Scientist: The target is an Immunity protein 40 domain-containing protein from Pseudomonadota, or possibly one domain of it: MSDLDLLPKYLADKSISEQEIVLPTAEAIEAIDILESQGYLVLGWEGWVKSSNGVIGHQNAPQGTISLEGLSVASAAQLCRETIQKEAAQWLTSNQGSKDELHICITV

The starting binder is a nanobody: EVKLVESGGGLVQPGGSLRLSCAASGSISTFDVMGWYRQTPGKQRDLVADILSSGTTNYGDSVKGRFTISRDNTKNTVYLQMNSLKPEDTAVYYCYGFDIHRGSYWGQGTQVTVSS

Predicted structure:
Amino acid sequence: MSDLDLLPKYLADKSISEQEIVLPTAEAIEAIDILESQGYLVLGWEGWVKSSNGVIGHQNAPQGTISLEGLSVASAAQLCRETIQKEAAQWLTSNQGSKDELHICITV
Amino acid sequence: EVKLVESGGGLVQPGGSLRLSCAASGSISTFDVMGWYRQTPGKQRDLVADILSSGTTNYGDSVKGRFTISRDNTKNTVYLQMNSLKPEDTAVYYCYGFDIHRGSYWGQGTQVTVSS
Repeated sequence: MSDLDLLPKYLADKSISEQEIVLPTAEAIEAIDILESQGYLVLGWEGWVKSSNGVIGHQNAPQGTISLEGLSVASAAQLCRETIQKEAAQWLTSNQGSKDELHICITV
Repeated sequence: EVKLVESGGGLVQPGGSLRLSCAASGSISTFDVMGWYRQTPGKQRDLVADILSSGTTNYGDSVKGRFTISRDNTKNTVYLQMNSLKPEDTAVYYCYGFDIHRGSYWGQGTQVTVSS
């Protein structure tokens, strides 16, 4: 079973991965809200950068979190939202003028 | 070495109050989440309350309105004010800290007993 099966189709279809939840920042936060509302523990996130030529890498991407196992469902979701928003804003400031696109990989 | 040390547990009558403290020492200057879990014999640990370094709080349903969690990030310390205590609050209370790069840390536990 793919973690994408946990999301409504309209969000799952926006993932740049066939197996993992890898979404643009706003969609990733929406996915976290949905997962929390369904009682799923979000285990963490990491940044992925898609270059203009389609290459996906971690260079200068936000590192995200290690496993959030052990946190409450609510606290894991909130920590992810807060850290994603902070690190995505920092990434955009540091990468002005770039055609690269930040995506957020969410593990459940 | 990271260490969490609880204090403030003890014996109290129903309706009474206790204040738990947990001080963190070691290489982590500010935990991303700190909090309290409790455990009775033969059961899993249950969330009592936790608090993010941002100040956002979360409470277990059975303690909402009676317990208040707070933290002092400059001292890396978390507090639990427990009011209107009931016999069902009797448990070992464990301090918990989480760092987004290093993971979870647990204290050794402090006994809280609510009994006439």

How does it sit?

Colleague: Numbering sequentially along each chain, it covers a target loop around I66 and L71 and the helix that follows. In the binder's CDR2, D50 hydrogen-bonds to target S72 and S75, S54 and T56 hydrogen-bond to E82, and L52 lies along the helix. In CDR3, F98 nestles among target I66, L68, L71 and L79, while I100 pairs its backbone with that of I66. Binder D32 meets L79, V33 and Y96 meet L71, and framework Y37 bonds to the backbone of G70. All these structures, and every effect on binding, are computed predictions rather than measurements.

Scientist: Each trial is compared with the parent, the best design so far. What happens to predicted affinity when L52P+T56A is introduced into the binder?

Colleague: It falls steeply, and the model cannot place the binder reliably. In the parent, L52 covers target S75, Q78 and L79, and T56 touches Q78 and bonds to E82. Proline could distort CDR2 and alanine offers no hydroxyl, but the pair leaves their effects unresolved.

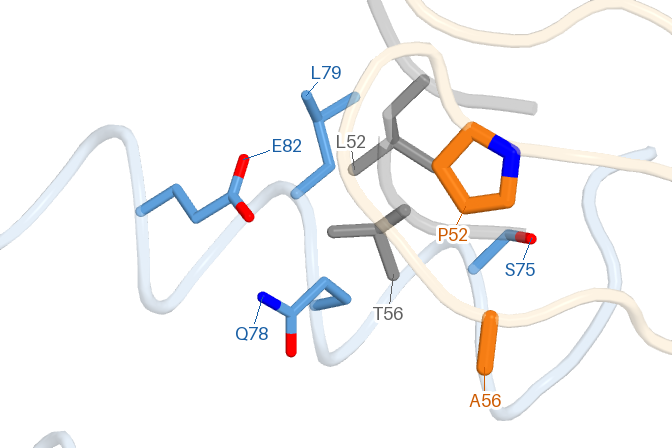
L52P+T56A near target S75, Q78, L79 and E82, with old side chains gray, new ones orange and target residues blue. Dashes in these pictures mark polar contacts in a single prediction; some don't hold up in repeat predictions, and the text doesn't count them.

Scientist: Tell me if D50Q+T56R compromises binding in the model.

Colleague: Yes, severely, and no dependable pose remains. Glutamine replaces the short, charged side chain bonded to target S72 and S75, while arginine puts a long one beside Q78 and E82. Arginine might in principle pair with E82, but that possibility doesn't rescue this combination.

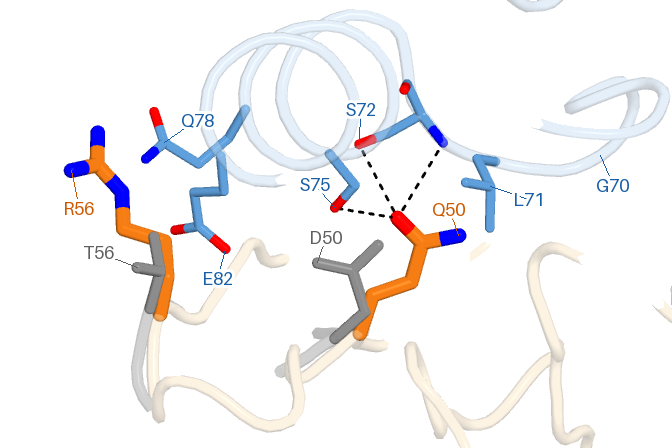
D50Q+T56R beside target S72, S75, Q78 and E82.

Scientist: How does D50N+N58G alter the way the binder recognises the target?

Colleague: Predicted recognition worsens sharply, again with an uncertain pose. Asparagine keeps the shape of D50 but removes its charge, changing how it can bond to the target serines. N58 only grazes target A74 and S75, though glycine there could loosen the binder's strand. Either mutation might be responsible.

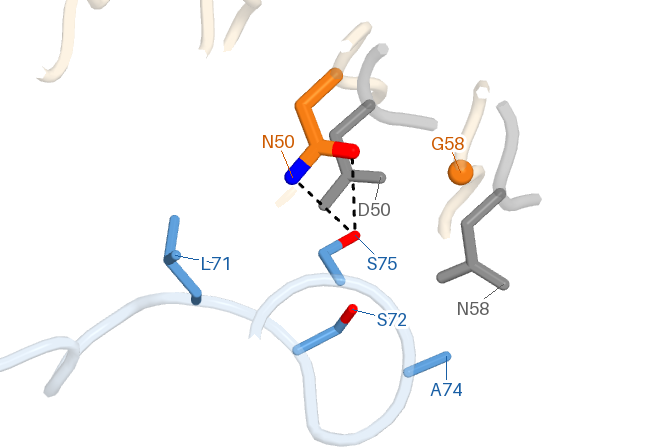
D50N+N58G near target S72, A74 and S75.

Scientist: What does L52R do to expected affinity?

Colleague: It drops a long way, and the complex loses its defined arrangement. This time the cause is a single mutation. Leucine rests against target S75, Q78 and L79, and I infer that this partly covered site accommodates a large, charged group poorly, even with acidic E82 nearby.

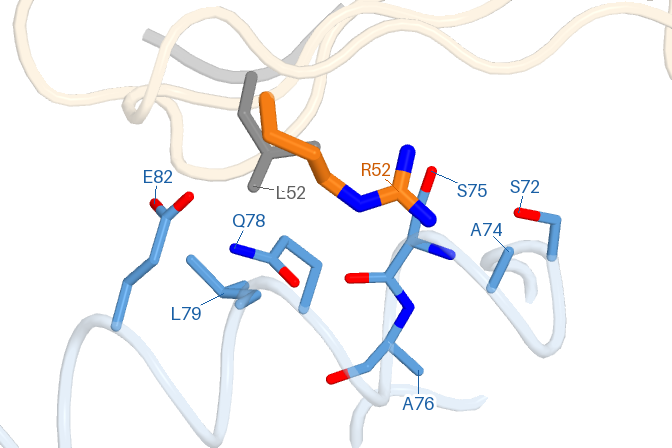
L52R laid onto the parent's pose, with target S75, Q78, L79 and E82.

Scientist: Is L52Y+I100W predicted to compromise binding?

Colleague: Yes, badly, with no trustworthy placement. Both mutations swap aliphatic side chains for broad, rigid rings, one against the target helix and the other where I100 meets target T65 and L79. Crowding is plausible at either site. The starting design is still the parent.

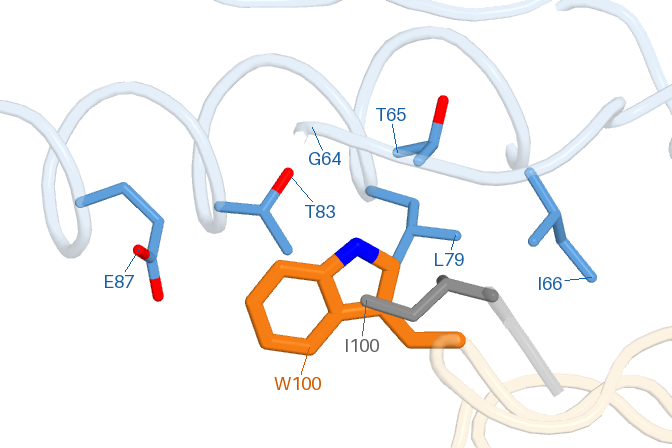
I100W near target T65, I66, L79 and T83.

Scientist: How does N58I change recognition?

Colleague: Recognition is predicted to improve. Where asparagine only brushes target A74 and S75, isoleucine settles against both, probably because a nonpolar side chain suits the exposed alanine. The gain comes even though binder Y37 loses its bond to target G70 and L52 slips off S75. N58I is carried forward.

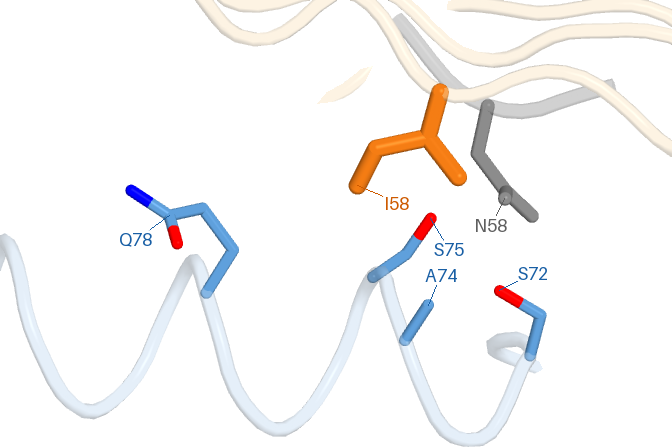
N58I beside target A74, S75 and Q78.

Scientist: What happens to affinity when Y96F goes into that new parent?

Colleague: Predicted affinity holds about steady. Phenylalanine meets target L71 just as tyrosine does, and binder L52 picks up a contact with E82. The ring seems sufficient here without its hydroxyl, but removing it brings no clear benefit, so Y96 stays.

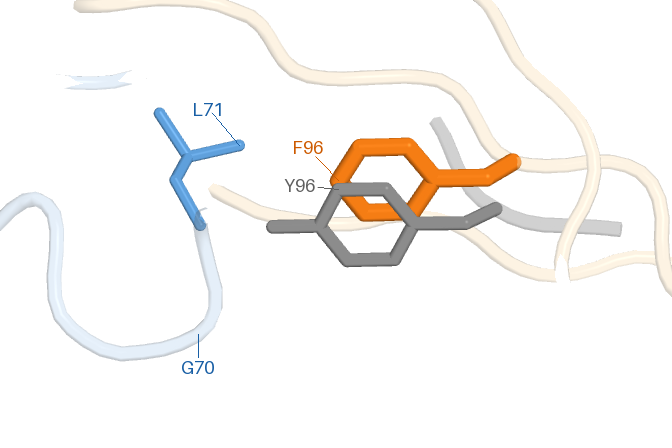
Y96F next to target G70 and L71.

Scientist: Tell me if I58L+F98W compromises modelled binding.

Colleague: Yes, heavily, and the model no longer settles on a pose. Leucine reshapes the contact with target A74 and S75. Tryptophan enlarges a ring already surrounded by target I66, L68, L71 and L79, where there may be little spare room.

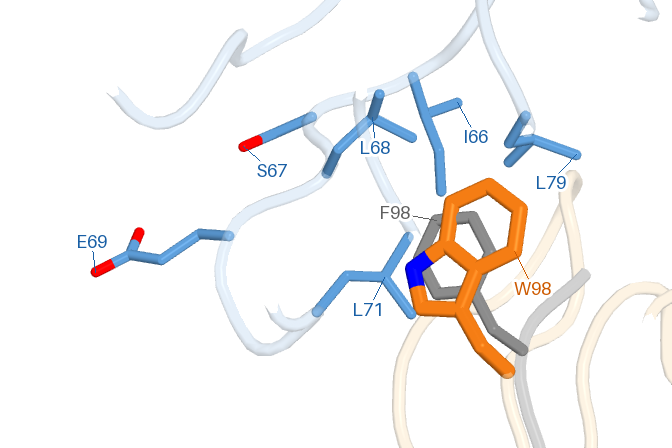
F98W among target I66, L68, L71 and L79.

Scientist: How does I58L alone alter recognition?

Colleague: It worsens in the prediction, though the binder stays docked. Leucine still reaches target A74 and S75, and binder Y37 even regains its bond to G70, so the contacts don't explain the decline. Isoleucine's branching near the backbone may simply fit better. The milder loss suggests that F98W contributes to the previous collapse. The parent keeps I58.

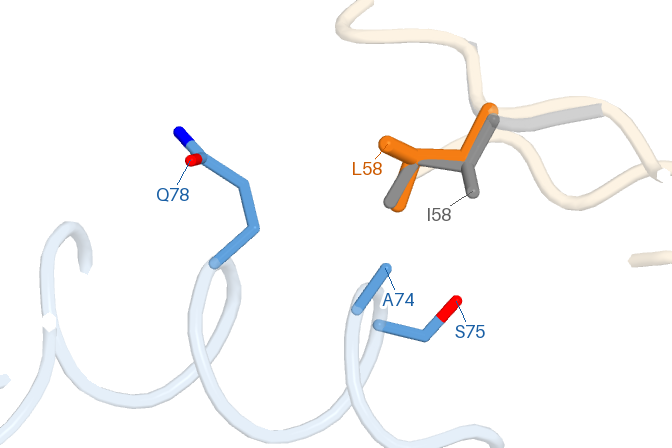
I58L beside target A74, S75 and Q78.

Scientist: What becomes of predicted affinity with I100S+R102S?

Colleague: It stays much the same. Serine at 100 gives up the contacts with target T65 and L79 and the backbone bond to I66, which it now only skims. Position 102 is marginal to I66 with either side chain, and binder D32 gains contact with L79. Isoleucine at 100 apparently isn't essential, but the parent is unchanged.

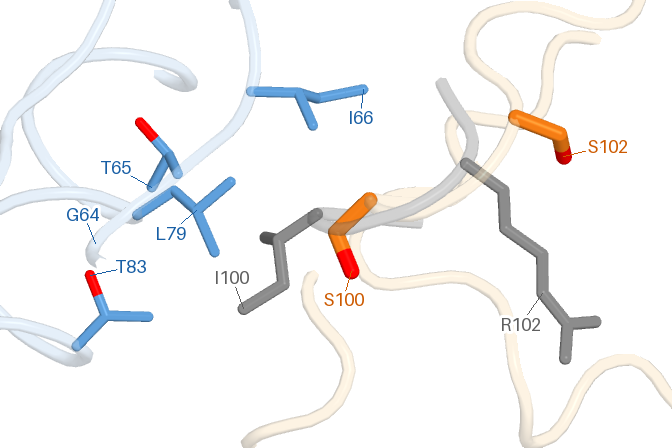
I100S+R102S near target T65, I66 and L79.

Scientist: Does L52M+I100R compromise binding?

Colleague: It doesn't; it is predicted to strengthen it. Methionine keeps target Q78 and trades L79 for S75 and E82, perhaps because a flexible, uncharged chain can follow the helix surface. Arginine retains T65 and the backbone bond to I66, reaches T83 and forms a salt bridge with E87, despite the nearby positive charge of target K86. Binder D32 also meets L79. Neither mutation can take the credit alone, and both join the parent.

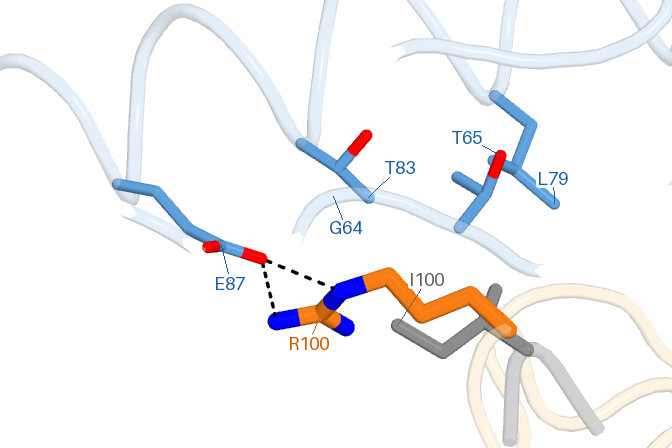
I100R with target T65, L79, T83 and E87.

Scientist: How does T56V alter recognition of the target?

Colleague: Predicted recognition is essentially unchanged. Valine has nearly the shape of threonine and keeps the contact with target Q78, but it cannot hydrogen-bond to E82. That bond therefore looks dispensable in this setting. T56 is retained.

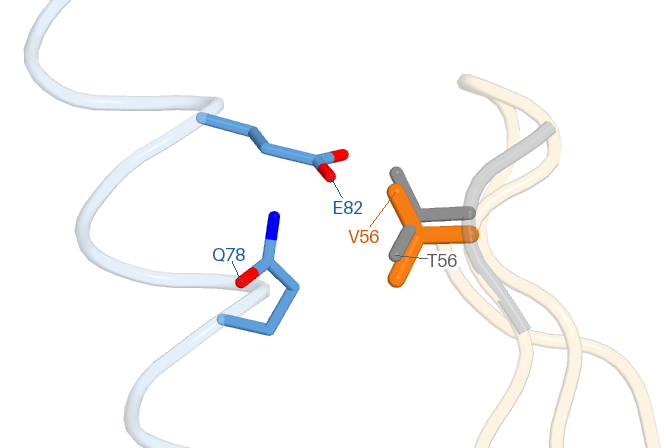
T56V beside target Q78 and E82.

Scientist: What happens to affinity when V33I is introduced?

Colleague: It is expected to hold level. This CDR1 position touches target L79 with either side chain, and elsewhere binder L47 comes against S72. The extra carbon fits without a clear advantage, so the parent stays as it is.

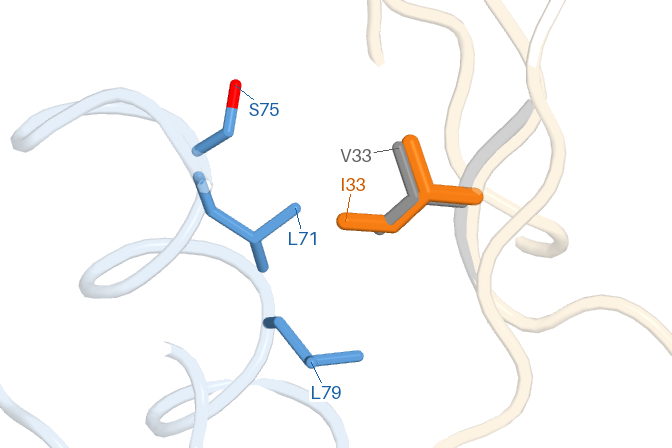
V33I near target L71, S75 and L79.

Scientist: Tell me if R100V+R102Y compromises predicted binding.

Colleague: Yes, it weakens it. Valine preserves target T65 and the backbone bond to I66 and touches L79, but loses T83 and the salt bridge with E87. Tyrosine at 102 remains at the fringe of I66, while binder M52 gains L79 and D32 loses it. The missing salt bridge is a likely cause, although the second mutation prevents a firm assignment. Both arginines stay.

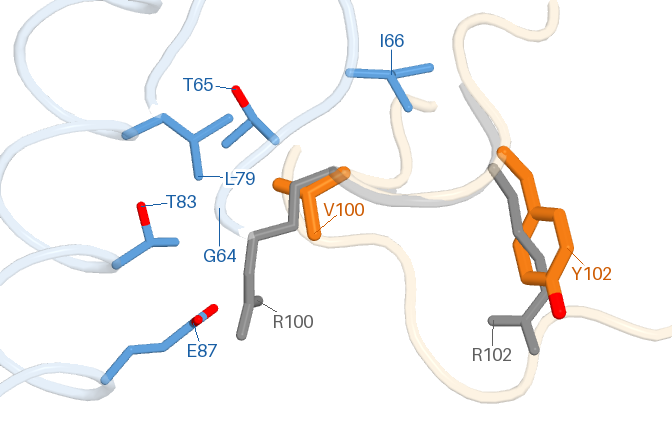
R100V+R102Y near target T65, I66, T83 and E87.

Scientist: How does G103F affect recognition?

Colleague: Modelled recognition becomes far worse. Glycine lies just within reach of target I66, whereas phenylalanine finds no lasting contact. Binder F98 loses I66, R100 loses T65 and M52 loses E82. New contacts from V33 to target L71 and from Y96 to the G70 backbone don't compensate. CDR3 may need glycine's small size or backbone freedom to hold its shape, and G103 remains.

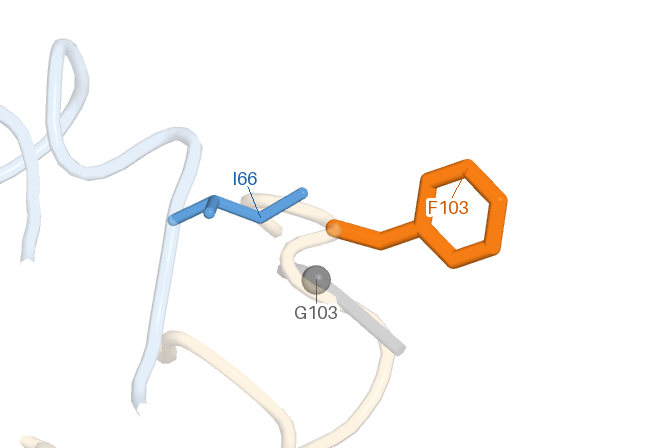
G103F near target I66.

Scientist: What does V33I+T57A do to affinity?

Colleague: Predicted affinity rises. I33 now spans target L71 as well as L79, while binder F98 lets go of L71. Position 57 in CDR2 has no persistent target contact before or after. Since V33I alone is neutral on this same parent, T57A seems to matter, by itself or in combination, perhaps through the shape of CDR2. The contacts don't show how. Both mutations are carried forward.

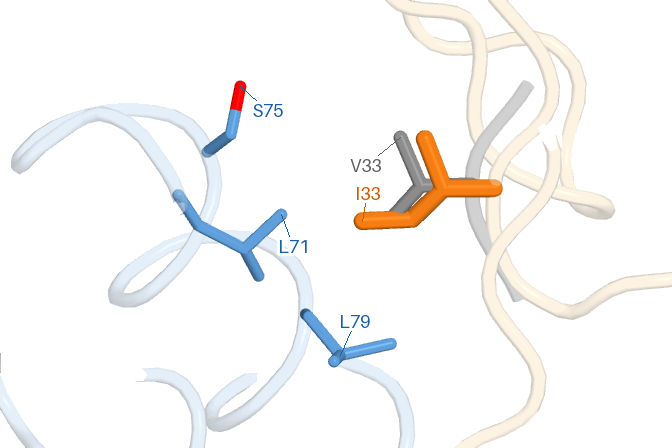
V33I with target L71, S75 and L79.

Scientist: Is binding compromised by D32S+H101Y?

Colleague: Yes, it is predicted to be weaker. Serine still touches target L79, and tyrosine meets Q63 as histidine does. Binder R100 even gains a bond to the G64 backbone and closer contact with E87, and moves away from K86. These apparently helpful changes leave the loss unexplained, and the parent keeps D32 and H101.

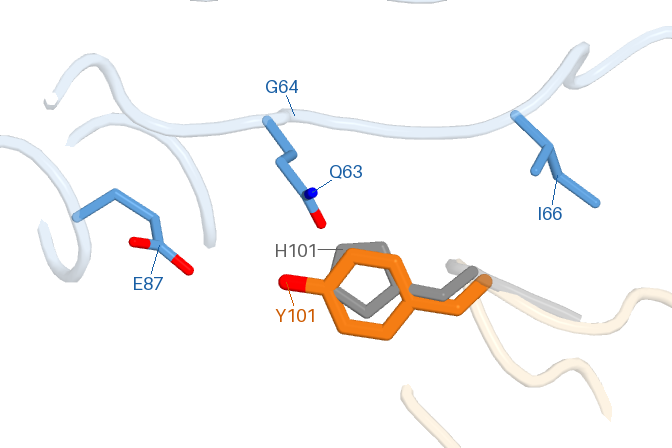
H101Y near target Q63, G64 and E87.

Scientist: How does T56V alter recognition now that the parent carries I33 and A57?

Colleague: The prediction again shows no real change. Contact with target Q78 survives and the hydrogen bond to E82 disappears. Seeing this on two parents supports the idea that the hydroxyl contributes little. Threonine stays.

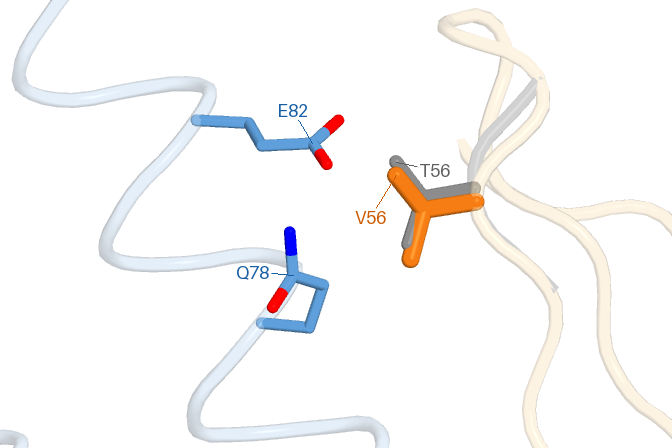
T56V next to target Q78 and E82.

Scientist: What happens to expected affinity with D50Y?

Colleague: It falls drastically, and no credible pose is found. In this parent, aspartate hydrogen-bonds to target S75, and a bulky ring probably cannot fit in its place. Glutamine and asparagine also fare very badly here, though each comes with a second mutation. Together they suggest that both the size and the charge of D50 may matter.

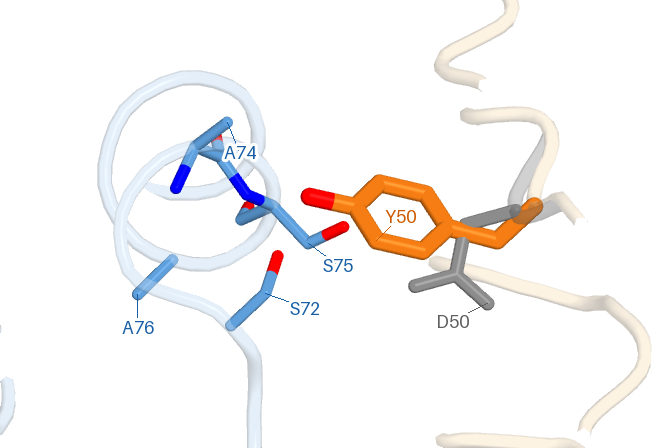
D50Y laid onto the parent's pose, with target S72, A74 and S75.

Scientist: Which design is best overall?

Colleague: The one carrying V33I+L52M+T57A+N58I+I100R. It is predicted to bind far better than the starting design, with a confidently modelled interface. Its sequence is: EVKLVESGGGLVQPGGSLRLSCAASGSISTFDIMGWYRQTPGKQRDLVADIMSSGTAIYGDSVKGRFTISRDNTKNTVYLQMNSLKPEDTAVYYCYGFDRHRGSYWGQGTQVTVSS

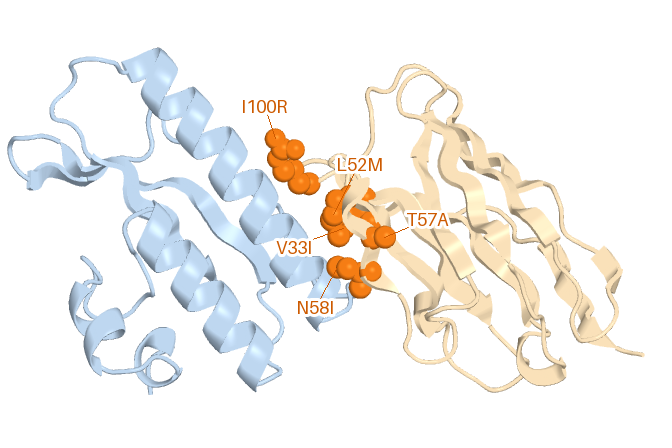
The whole final complex, with the target pale blue, the binder pale orange and the side chains that differ from the start as orange spheres.

Scientist: So what does this target want from a binder?

Colleague: Along the target helix, the predictions favor aspartate at binder position 50 to bond with S75, an uncharged aliphatic chain such as methionine at 52, and isoleucine at 58 against A74, S75 and Q78. S54 supplies a hydrogen bond to target E82, while 56 accepts threonine or valine.

For the hydrophobic patch formed by target I66, L68, L71 and L79, they favor phenylalanine at binder 98, either tyrosine or phenylalanine at 96, and isoleucine at 33 when paired with alanine at 57. Arginine at 100, introduced together with M52, combines backbone pairing to target I66 with a salt bridge to E87. Binder D32 and H101 are best left as they are.

The clearest things to avoid are tyrosine at 50, arginine at 52, leucine at 58 and phenylalanine in place of G103. Proline or tyrosine at 52 and tryptophan at 98 or 100 are also suspect, though seen only in pairs. Overall, the predictions favor side chains that fit this surface closely over ones that merely add bulk.